User: The target is Killer protein from Gammaproteobacteria: MRLPLHHRLRSSKTLGKEQNDKSIKHKRLKKFAETGSMAGLPAQFESRLKMILTALHTATNLQDMMDIPALRCHPLKGDRTGEYAVEVNGNWRVTFKIDEPNTFDVNLEDYH
The starting antibody Fv, numbered sequentially along each chain, is: VH: EVTLKESGPALVKPTQTLTLTCTFSGFSLDEVFVIVGWIRQPPGKALEWLANIYDDDRKFYNPSLKNRLTISKDTSKNQVVLTMTNMDPVDTATYYCARAWDTAFDVWGQGTMVTVSS VL: DIQMTQSPSSLSASVGDRVTITCLASEDIKDFLAWYQQKPGKAPKLLIYAADSLQSGVPSRFSGSGSGTDYTLTISSLQPEDFATYYCQQSKGKSWTFGGGTKVEIK

This is the structural model for those sequences.
């Protein structure tokens, strides 16, 4: 078992940032963030999800996400305007909203 | 069983252009978040990052060398190519290609030694 | 470009010693930090990614810690096979810069 992700997420040193149970909507992703459990998630996602959640946890504004090329953070369009996405693979993405300094409504979705 | 292997000339004369090819197996450059990078190491010295190419064809270069470097890929051949112009004896090094998943180089080639001399 | 300052450049230690190696980044790199081990004549080997995550197959005596600009690799009880050069590398930026390396030698 790798070091549980929740130890890092709950011990963030980012000033002014608040995290609570409502910041992640996806139940299995929330469990992964809280406990490190990959139950109900594809095993190949683990490393990518850990990096995405770490970036979301430490970000204090949108530019913090946009300035990391590996994340491919981009805005959603149309009826999803105001949401942003980070790709997990070719079929899955993590979406979020931001109200500085907090990211919220974090979700994992299949978009194909 | 991801593998990468560097190929190219062992000896290059000053001012010539170096072309190195990374041939890989066990993954595809079409896979989202796959990165192939080039790193060099002069004998007895530290690792120096040269360039990355992403699955979506974004390319980033070491800014001190960016006017000399070009990276490209051929996904149908499972190859990444690095070209470095105007070679100088100080560019003598072992050149590595490596695969990153997301943010760290988790698989490396064995390296190829390139000597630049008259 | 994000600069990585690694210290010390070399150290001497005995088997069983606790060894720490430090990397300082020129800006907050948000845990986008990896540690590599390199033995003479070999390619580097990934030890730690995302600042503190142990790569598969790496012994638990290796650990990573730190945040922001300050990161540390710790070997809790040095083994004969751990005499090598260690590198940190940031992956937050467009450039993926390495530290200058730390050579760990037998005392």
């Amino acid at each position: 078992m790798r070091l549980p992700l929740h130890h890092r997420l709950r011990s963030s040193k980012t000033l002014g940032k608040e995290q609570n149970d409502k910041s992640i909507k996806h139940k299995r992703l929330k469990k992964f963030a809280e406990t490190g459990s990959m139950a109900g998630l594809p095993a190949q996602f683990e490393s990518r999800l850990k990096m995405i959640l770490t970036a979301l946890h430490t970000a204090t504004n949108l530019q913090d996400m946009m300035d990391i090329p590996a994340l491919r953070c981009h805005p959603l369009k149309g009826d999803r305007t105001g949401e942003y996405a980070v790709e997990v693979n070719g079929n899955w993405r993590v979406t979020f909203k931001i109200d500085e300094p907090n990211t919220f409504d974090v979700n994992l979705e299949d978009y194909h | 069983e991801v593998t990468l292997k560097e190929s190219g000339p062992a000896l290059v004369k000053p001012t010539q252009t170096l072309t190195l090819t990374c041939t890989f197996s066990g993954f595809s450059l079409d896979e989202v978040f796959v990165i192939v990078g080039w790193i060099r190491q002069p004998p007895g010295k530290a690792l120096e990052w040269l360039a990355n190419i992403y699955d979506d064809d974004r390319k980033f270069y070491n800014p001190s060398l960016k006017n000399r470097l070009t990276i490209s890929k051929d996904t149908s051949k499972n190859q990444v190519v690095l070209t470095m112009t105007n070679m100088d004896p100080v560019d003598t090094a072992t050149y590595y290609c490596a695969r990153a998943w997301d943010t760290a180089f988790d698989v490396w080639g064995q390296g190829t030694m390139v000597t630049v001399s008259s | 470009d994000i600069q990585m300052t690694q210290s010390p450049s070399s150290l001497s230690a005995s088997v069983g010693d606790r060894v720490t190696i430090t990397c300082l980044a020129s800006e907050d790199i948000k845990d986008f930090l990896a540690w590599y081990q390199q033995k003479p004549g070999k390619a580097p080997k990934l030890l730690i990614y995302a600042a503190d995550s142990l790569q598969s197959g790496v012994p638990s005596r290796f650990s990573g810690s730190g945040s922001g600009t300050d990161y540390t690799l710790t070997i809790s009880s040095l083994q004969p096979e751990d005499f090598a050069t260690y590198y940190c590398q940031q992956s937050k930026g467009k450039s993926w810069t390495f530290g200058g390396g730390t050579k760990v030698e037998i005392k």

Model: All structures and binding effects here are predictions from modelled interfaces, not measurements.

User: The first trial combines VL D52S and S53Y. What happens?

Model: VL D52 forms a salt bridge with target R8, and VL S53 hydrogen-bonds to target K50. With both replaced, predicted binding is stronger, and this becomes the incumbent. Both new residues pack against and hydrogen-bond to target R8, and the tyrosine also lies against target L5 and K50. The broader contact probably outweighs the lost salt bridge.

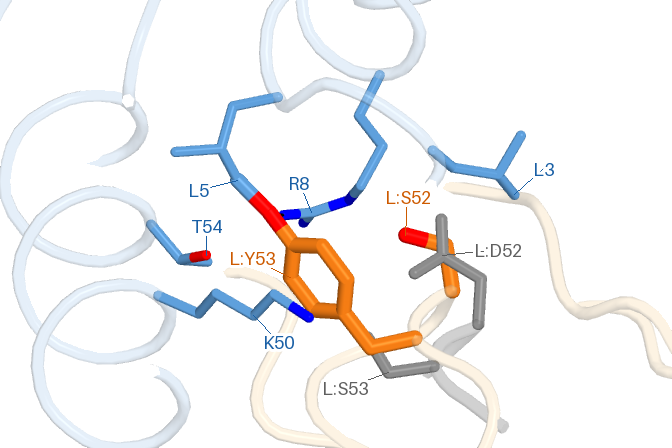
VL D52S and S53Y near target L5, R8 and K50, with old side chains gray, new ones orange and target residues blue. The close-ups each come from a single predicted structure, whose polar contacts are dashed; only those that persist from model to model count as bonds in the text.

User: What about VH D55I?

Model: VH D55 makes a salt bridge with target R72. The variant ranks lower than the incumbent. Isoleucine only grazes that arginine and cannot balance its charge, which likely explains the loss.

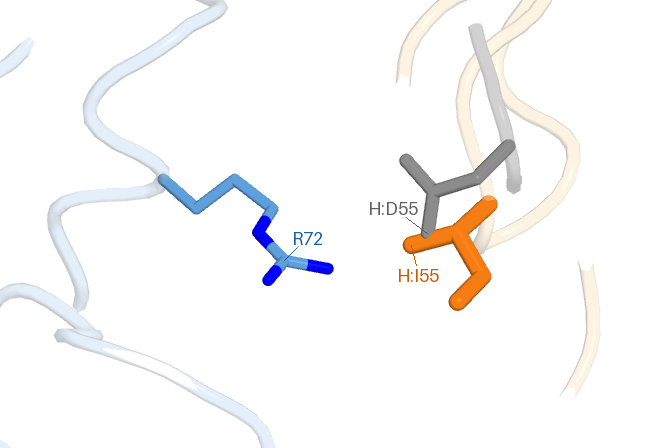
VH D55I beside target R72.

User: And VL F32W with K94R?

Model: VL F32 rests against target M51, A55 and I68, while VL K94 just brushes target P69. Computed binding goes down. Tryptophan trades target A55 for A70 and L71, and arginine stays as peripheral as lysine. The larger ring may fit this hydrophobic patch less well, but the two effects cannot be separated.

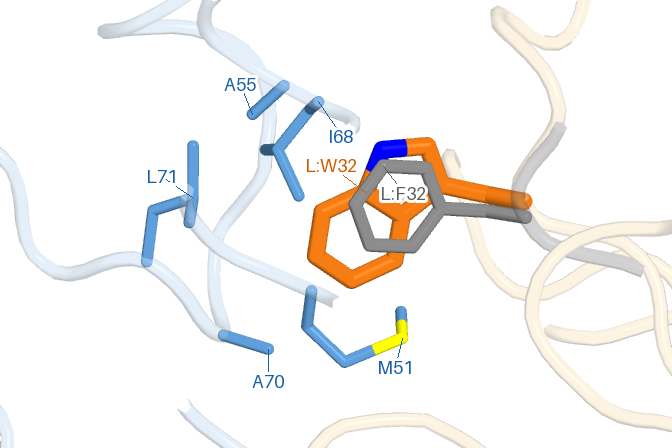
VL F32W among target M51, A55, I68, A70 and L71.

User: What does VL F32L do alone?

Model: It replaces the same ring against target M51, A55 and I68, and predicted binding is much weaker. Of those three, leucine reaches only I68. Hydrophobicity alone seems insufficient without the ring's breadth.

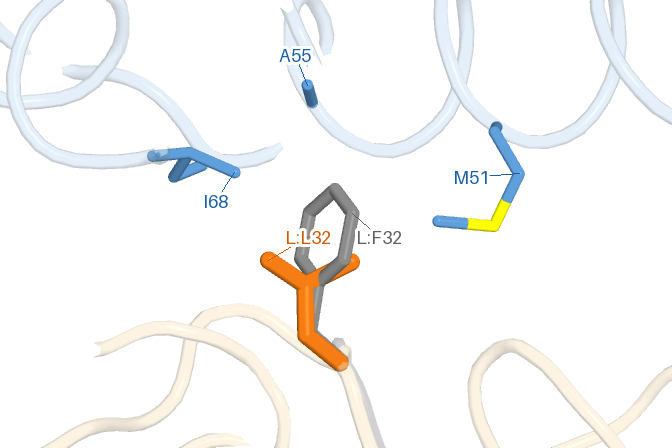
VL F32L facing target M51, A55 and I68.

User: How does VH F33S fare with VL D31Q and S52A?

Model: VH F33 touches target R48, R72, E87 and V88. VL D31 and S52 both engage target R8, with the aspartate also against target T54 and T58. The ranking is about the same, so the incumbent stays. Serine keeps only target R48, glutamine keeps T58, and alanine hardly reaches the target. New contacts may compensate: VH V32 meets target E87 and N89, and VH W101 hydrogen-bonds to target S47.

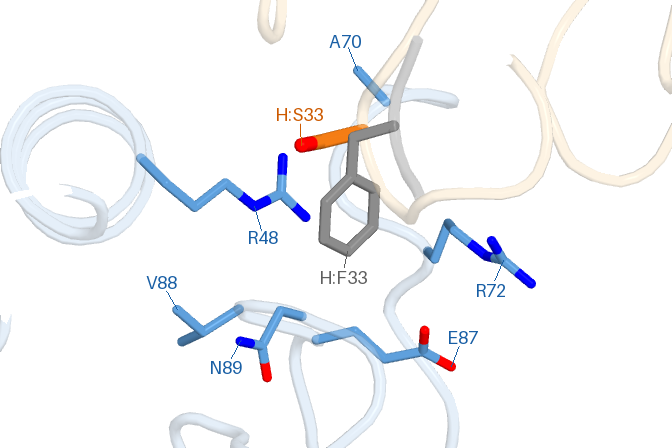
VH F33S near target R48, R72, E87 and V88.

User: What comes of VH F60L with VL Y49V and Y53E?

Model: VH F60 sits on target P69, the framework residue VL Y49 on target S47 and K50, and VL Y53 on target L5, R8 and K50. This variant ranks far lower. No reliable pose emerges, so its contacts are unknown; removing three aromatic rings at once plausibly costs too much packing.

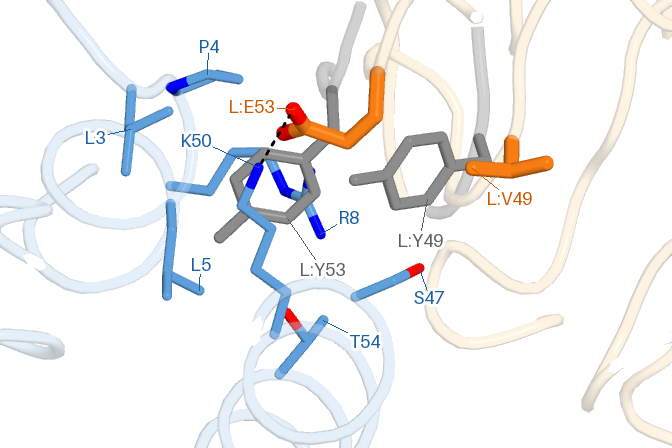
VL Y53E and Y49V with target L5, R8, S47 and K50.

User: And VH Y54D together with VL Y53F and G93A?

Model: VH Y54 contacts target P69 and A70, VL Y53 hydrogen-bonds to target R8, and VL G93 skims target P69. The set is predicted to destabilize the complex. Aspartate exchanges the ring's packing for a salt bridge with target R72, phenylalanine keeps its packing but loses the hydrogen bond, and alanine adds little. Either loss could be responsible.

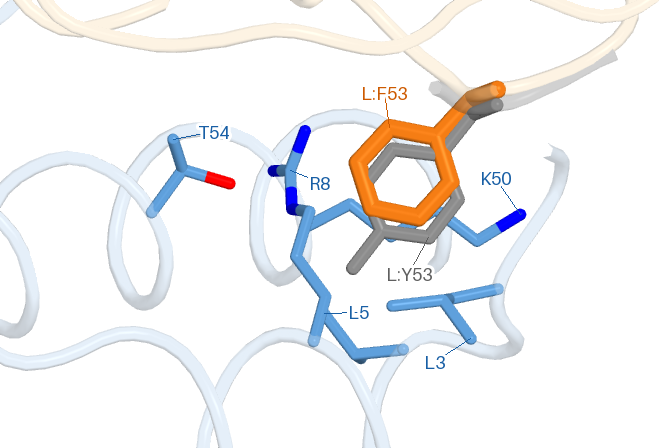
VL Y53F near target L5, R8 and K50.

User: What if VH R58G accompanies VL F32V?

Model: VH R58 hydrogen-bonds to the backbone of target P69 and lies against the like-charged target R72, while VL F32 covers target M51, A55 and I68. Computed binding goes down sharply, and the binder cannot be placed with confidence. Valine may be too small for the patch, as leucine appears to be, though losing the arginine could contribute.

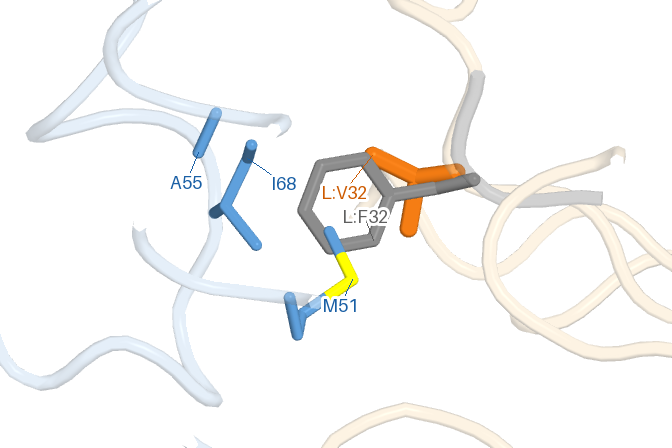
VL F32V with target M51, A55 and I68.

User: How about VH V32L and T103I with VL Y53V?

Model: VH V32 lightly touches target R72 and E87, VH T103 meets target M51, and VL Y53 spans target L5, R8 and K50. Predicted binding is weaker. Leucine packs against target E87 and N89 and isoleucine keeps M51, but valine retains only K50. VH Y54 also loses target P69 and A70, so the losses probably exceed the gains.

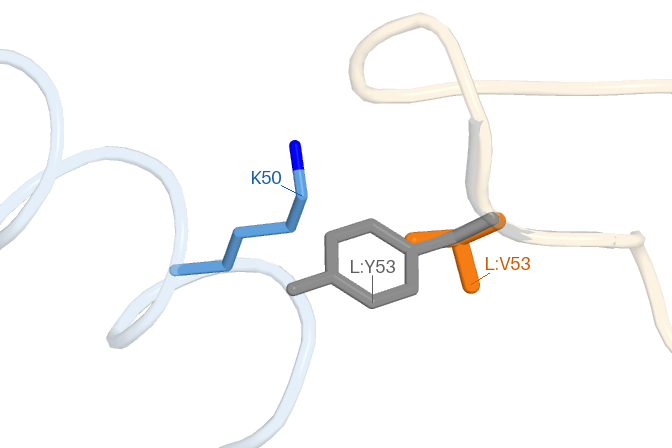
VL Y53V beside target K50, with the old binder laid onto the new pose.

User: What does VL Y49N do?

Model: VL Y49 lies against target S47 and K50. Computed binding is essentially unchanged, and the incumbent is kept. Asparagine makes no lasting target contact, suggesting that this tyrosine contributes little despite touching the target.

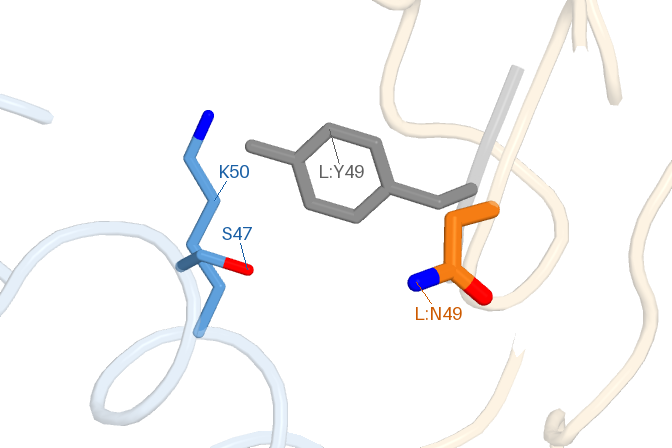
VL Y49N near target S47 and K50.

User: And VH Y54W?

Model: VH Y54, in CDR-H2, rests on target P69 and A70. The replacement ranks higher and becomes the incumbent. Tryptophan keeps both contacts and adds target R72, probably because its larger ring can reach the arginine. The pose also shifts, with VL K30 losing its salt bridge to target D64 and meeting target A55 and I68, so the gain may not be purely local.

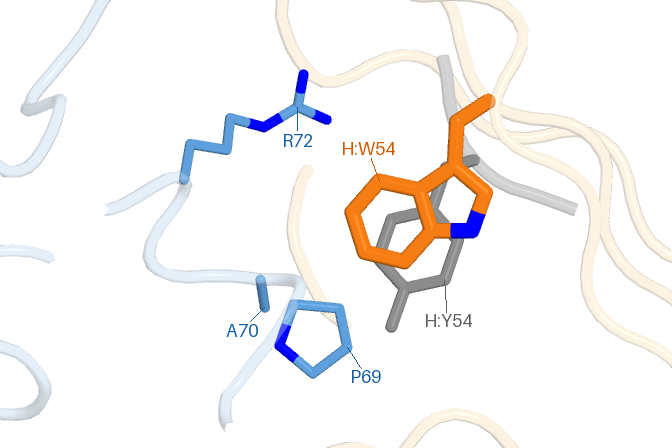
VH Y54W with target P69, A70 and R72.

User: What happens with VH D56M and W101Y plus VL K30V?

Model: VH D56 forms a salt bridge with target R72, and VH W101 has no consistent contact. VL K30 touches target A55 and I68 and hydrogen-bonds to target T58. Together the replacements are predicted to stabilize the complex, and all three enter the incumbent. Valine settles against target T54 and A55, while neither new VH residue holds a target contact. A compact nonpolar side chain may suit that helix, but the contacts do not clearly explain the gain, and no replacement can take sole credit.

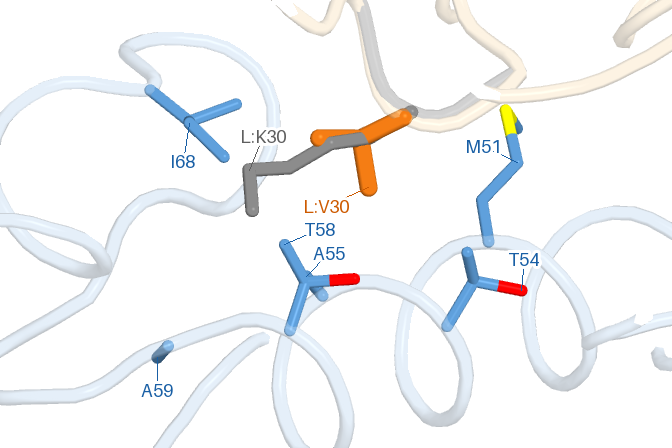
VL K30V near target T54, A55, T58 and I68.

User: How do VL F32K and Y53N fare?

Model: In the current pose, VL F32 contacts target M51, I68, A70 and L71. VL Y53 lies along target E46, S47 and K50, hydrogen-bonding to the glutamate. Predicted binding is far weaker, with no dependable pose. Putting a charge into a hydrophobic patch while removing a second ring is a likely cause.

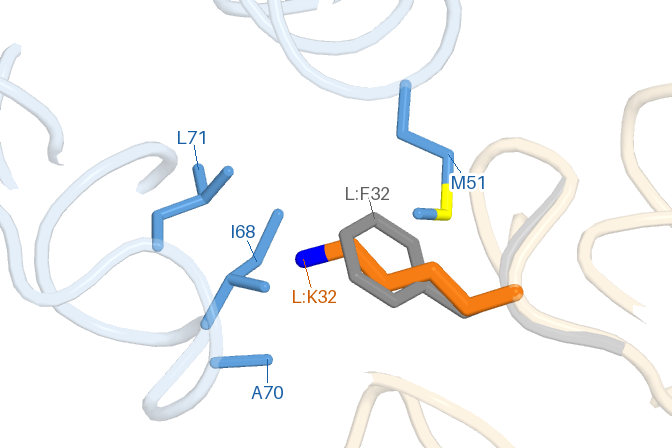
VL F32K with target M51, I68, A70 and L71, the variant laid onto the earlier design's pose.

User: And VH E31D with VL Y53S?

Model: VH E31 has no persistent target contact, whereas VL Y53 engages target E46, S47 and K50. The pair ranks lower. Aspartate likewise makes no lasting contact, and serine merely brushes target S47. Losing the tyrosine's packing and hydrogen bond is a plausible reason, although VH F33 also loses target R72 and neither replacement is isolated.

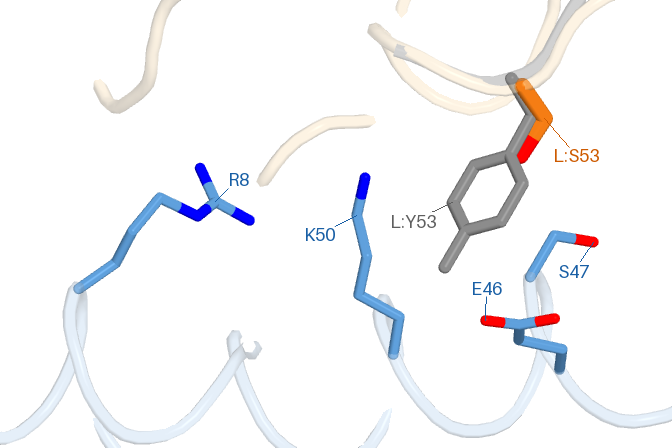
VL Y53S near target E46, S47 and K50.

User: What about VH F33S with W54R?

Model: VH F33 touches target R48, R72, E87, V88 and N89, and VH W54 covers target P69, A70 and R72. Computed binding goes down. Serine holds no contact, and the new arginine brings positive charge close to target R72. Repulsion and lost packing probably both matter, though VH F33S is tolerated in the earlier combination, so its share is uncertain.

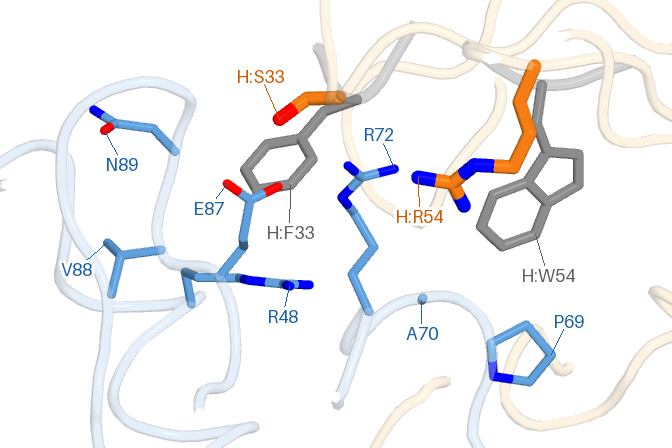
VH F33S and W54R with target R48, P69, A70, R72 and E87.

User: Which design is best overall?

Model: The incumbent carrying VH Y54W, D56M and W101Y with VL K30V, D52S and S53Y, which ranks far higher than the start and has a confidently predicted interface: VH: EVTLKESGPALVKPTQTLTLTCTFSGFSLDEVFVIVGWIRQPPGKALEWLANIWDMDRKFYNPSLKNRLTISKDTSKNQVVLTMTNMDPVDTATYYCARAYDTAFDVWGQGTMVTVSS VL: DIQMTQSPSSLSASVGDRVTITCLASEDIVDFLAWYQQKPGKAPKLLIYAASYLQSGVPSRFSGSGSGTDYTLTISSLQPEDFATYYCQQSKGKSWTFGGGTKVEIK

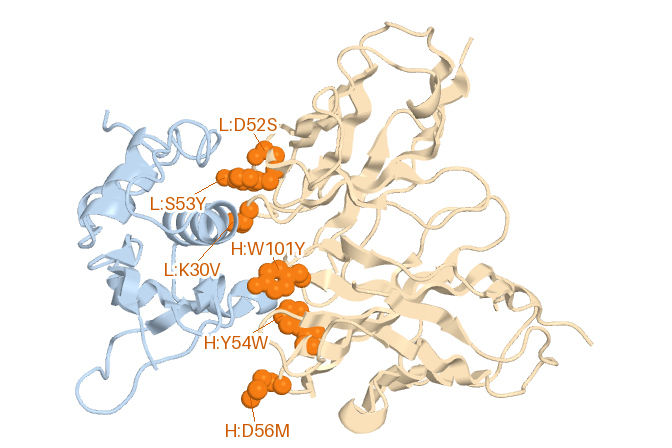
The whole final complex, with the target pale blue, the binder pale orange and side chains that differ from the start as orange spheres.

User: What does this target want from a binder?

Model: The predictions favor aromatic rings at three sites. VL 32 prefers phenylalanine against the hydrophobic patch of target M51, I68, A70 and L71. VH 54 prefers tryptophan across target P69, A70 and R72. VL 53 appears to prefer tyrosine, which both packs and hydrogen-bonds along target E46, S47 and K50, though that evidence comes from combined replacements.

Around these, the predictions favor aspartate at VH 55 to pair with target R72. The best design also has VH D102 paired with target R48, VH F33 against the target strand from E87 to N89, and VL V30 on target T54 and A55, but their individual worth is unresolved. VL 49 can do without its ring.

Designs rank lower when they put a smaller, larger or charged side chain at VL 32, give up the tyrosine at VL 53, make VH 55 nonpolar, or replace the ring at VH 54 with a charge.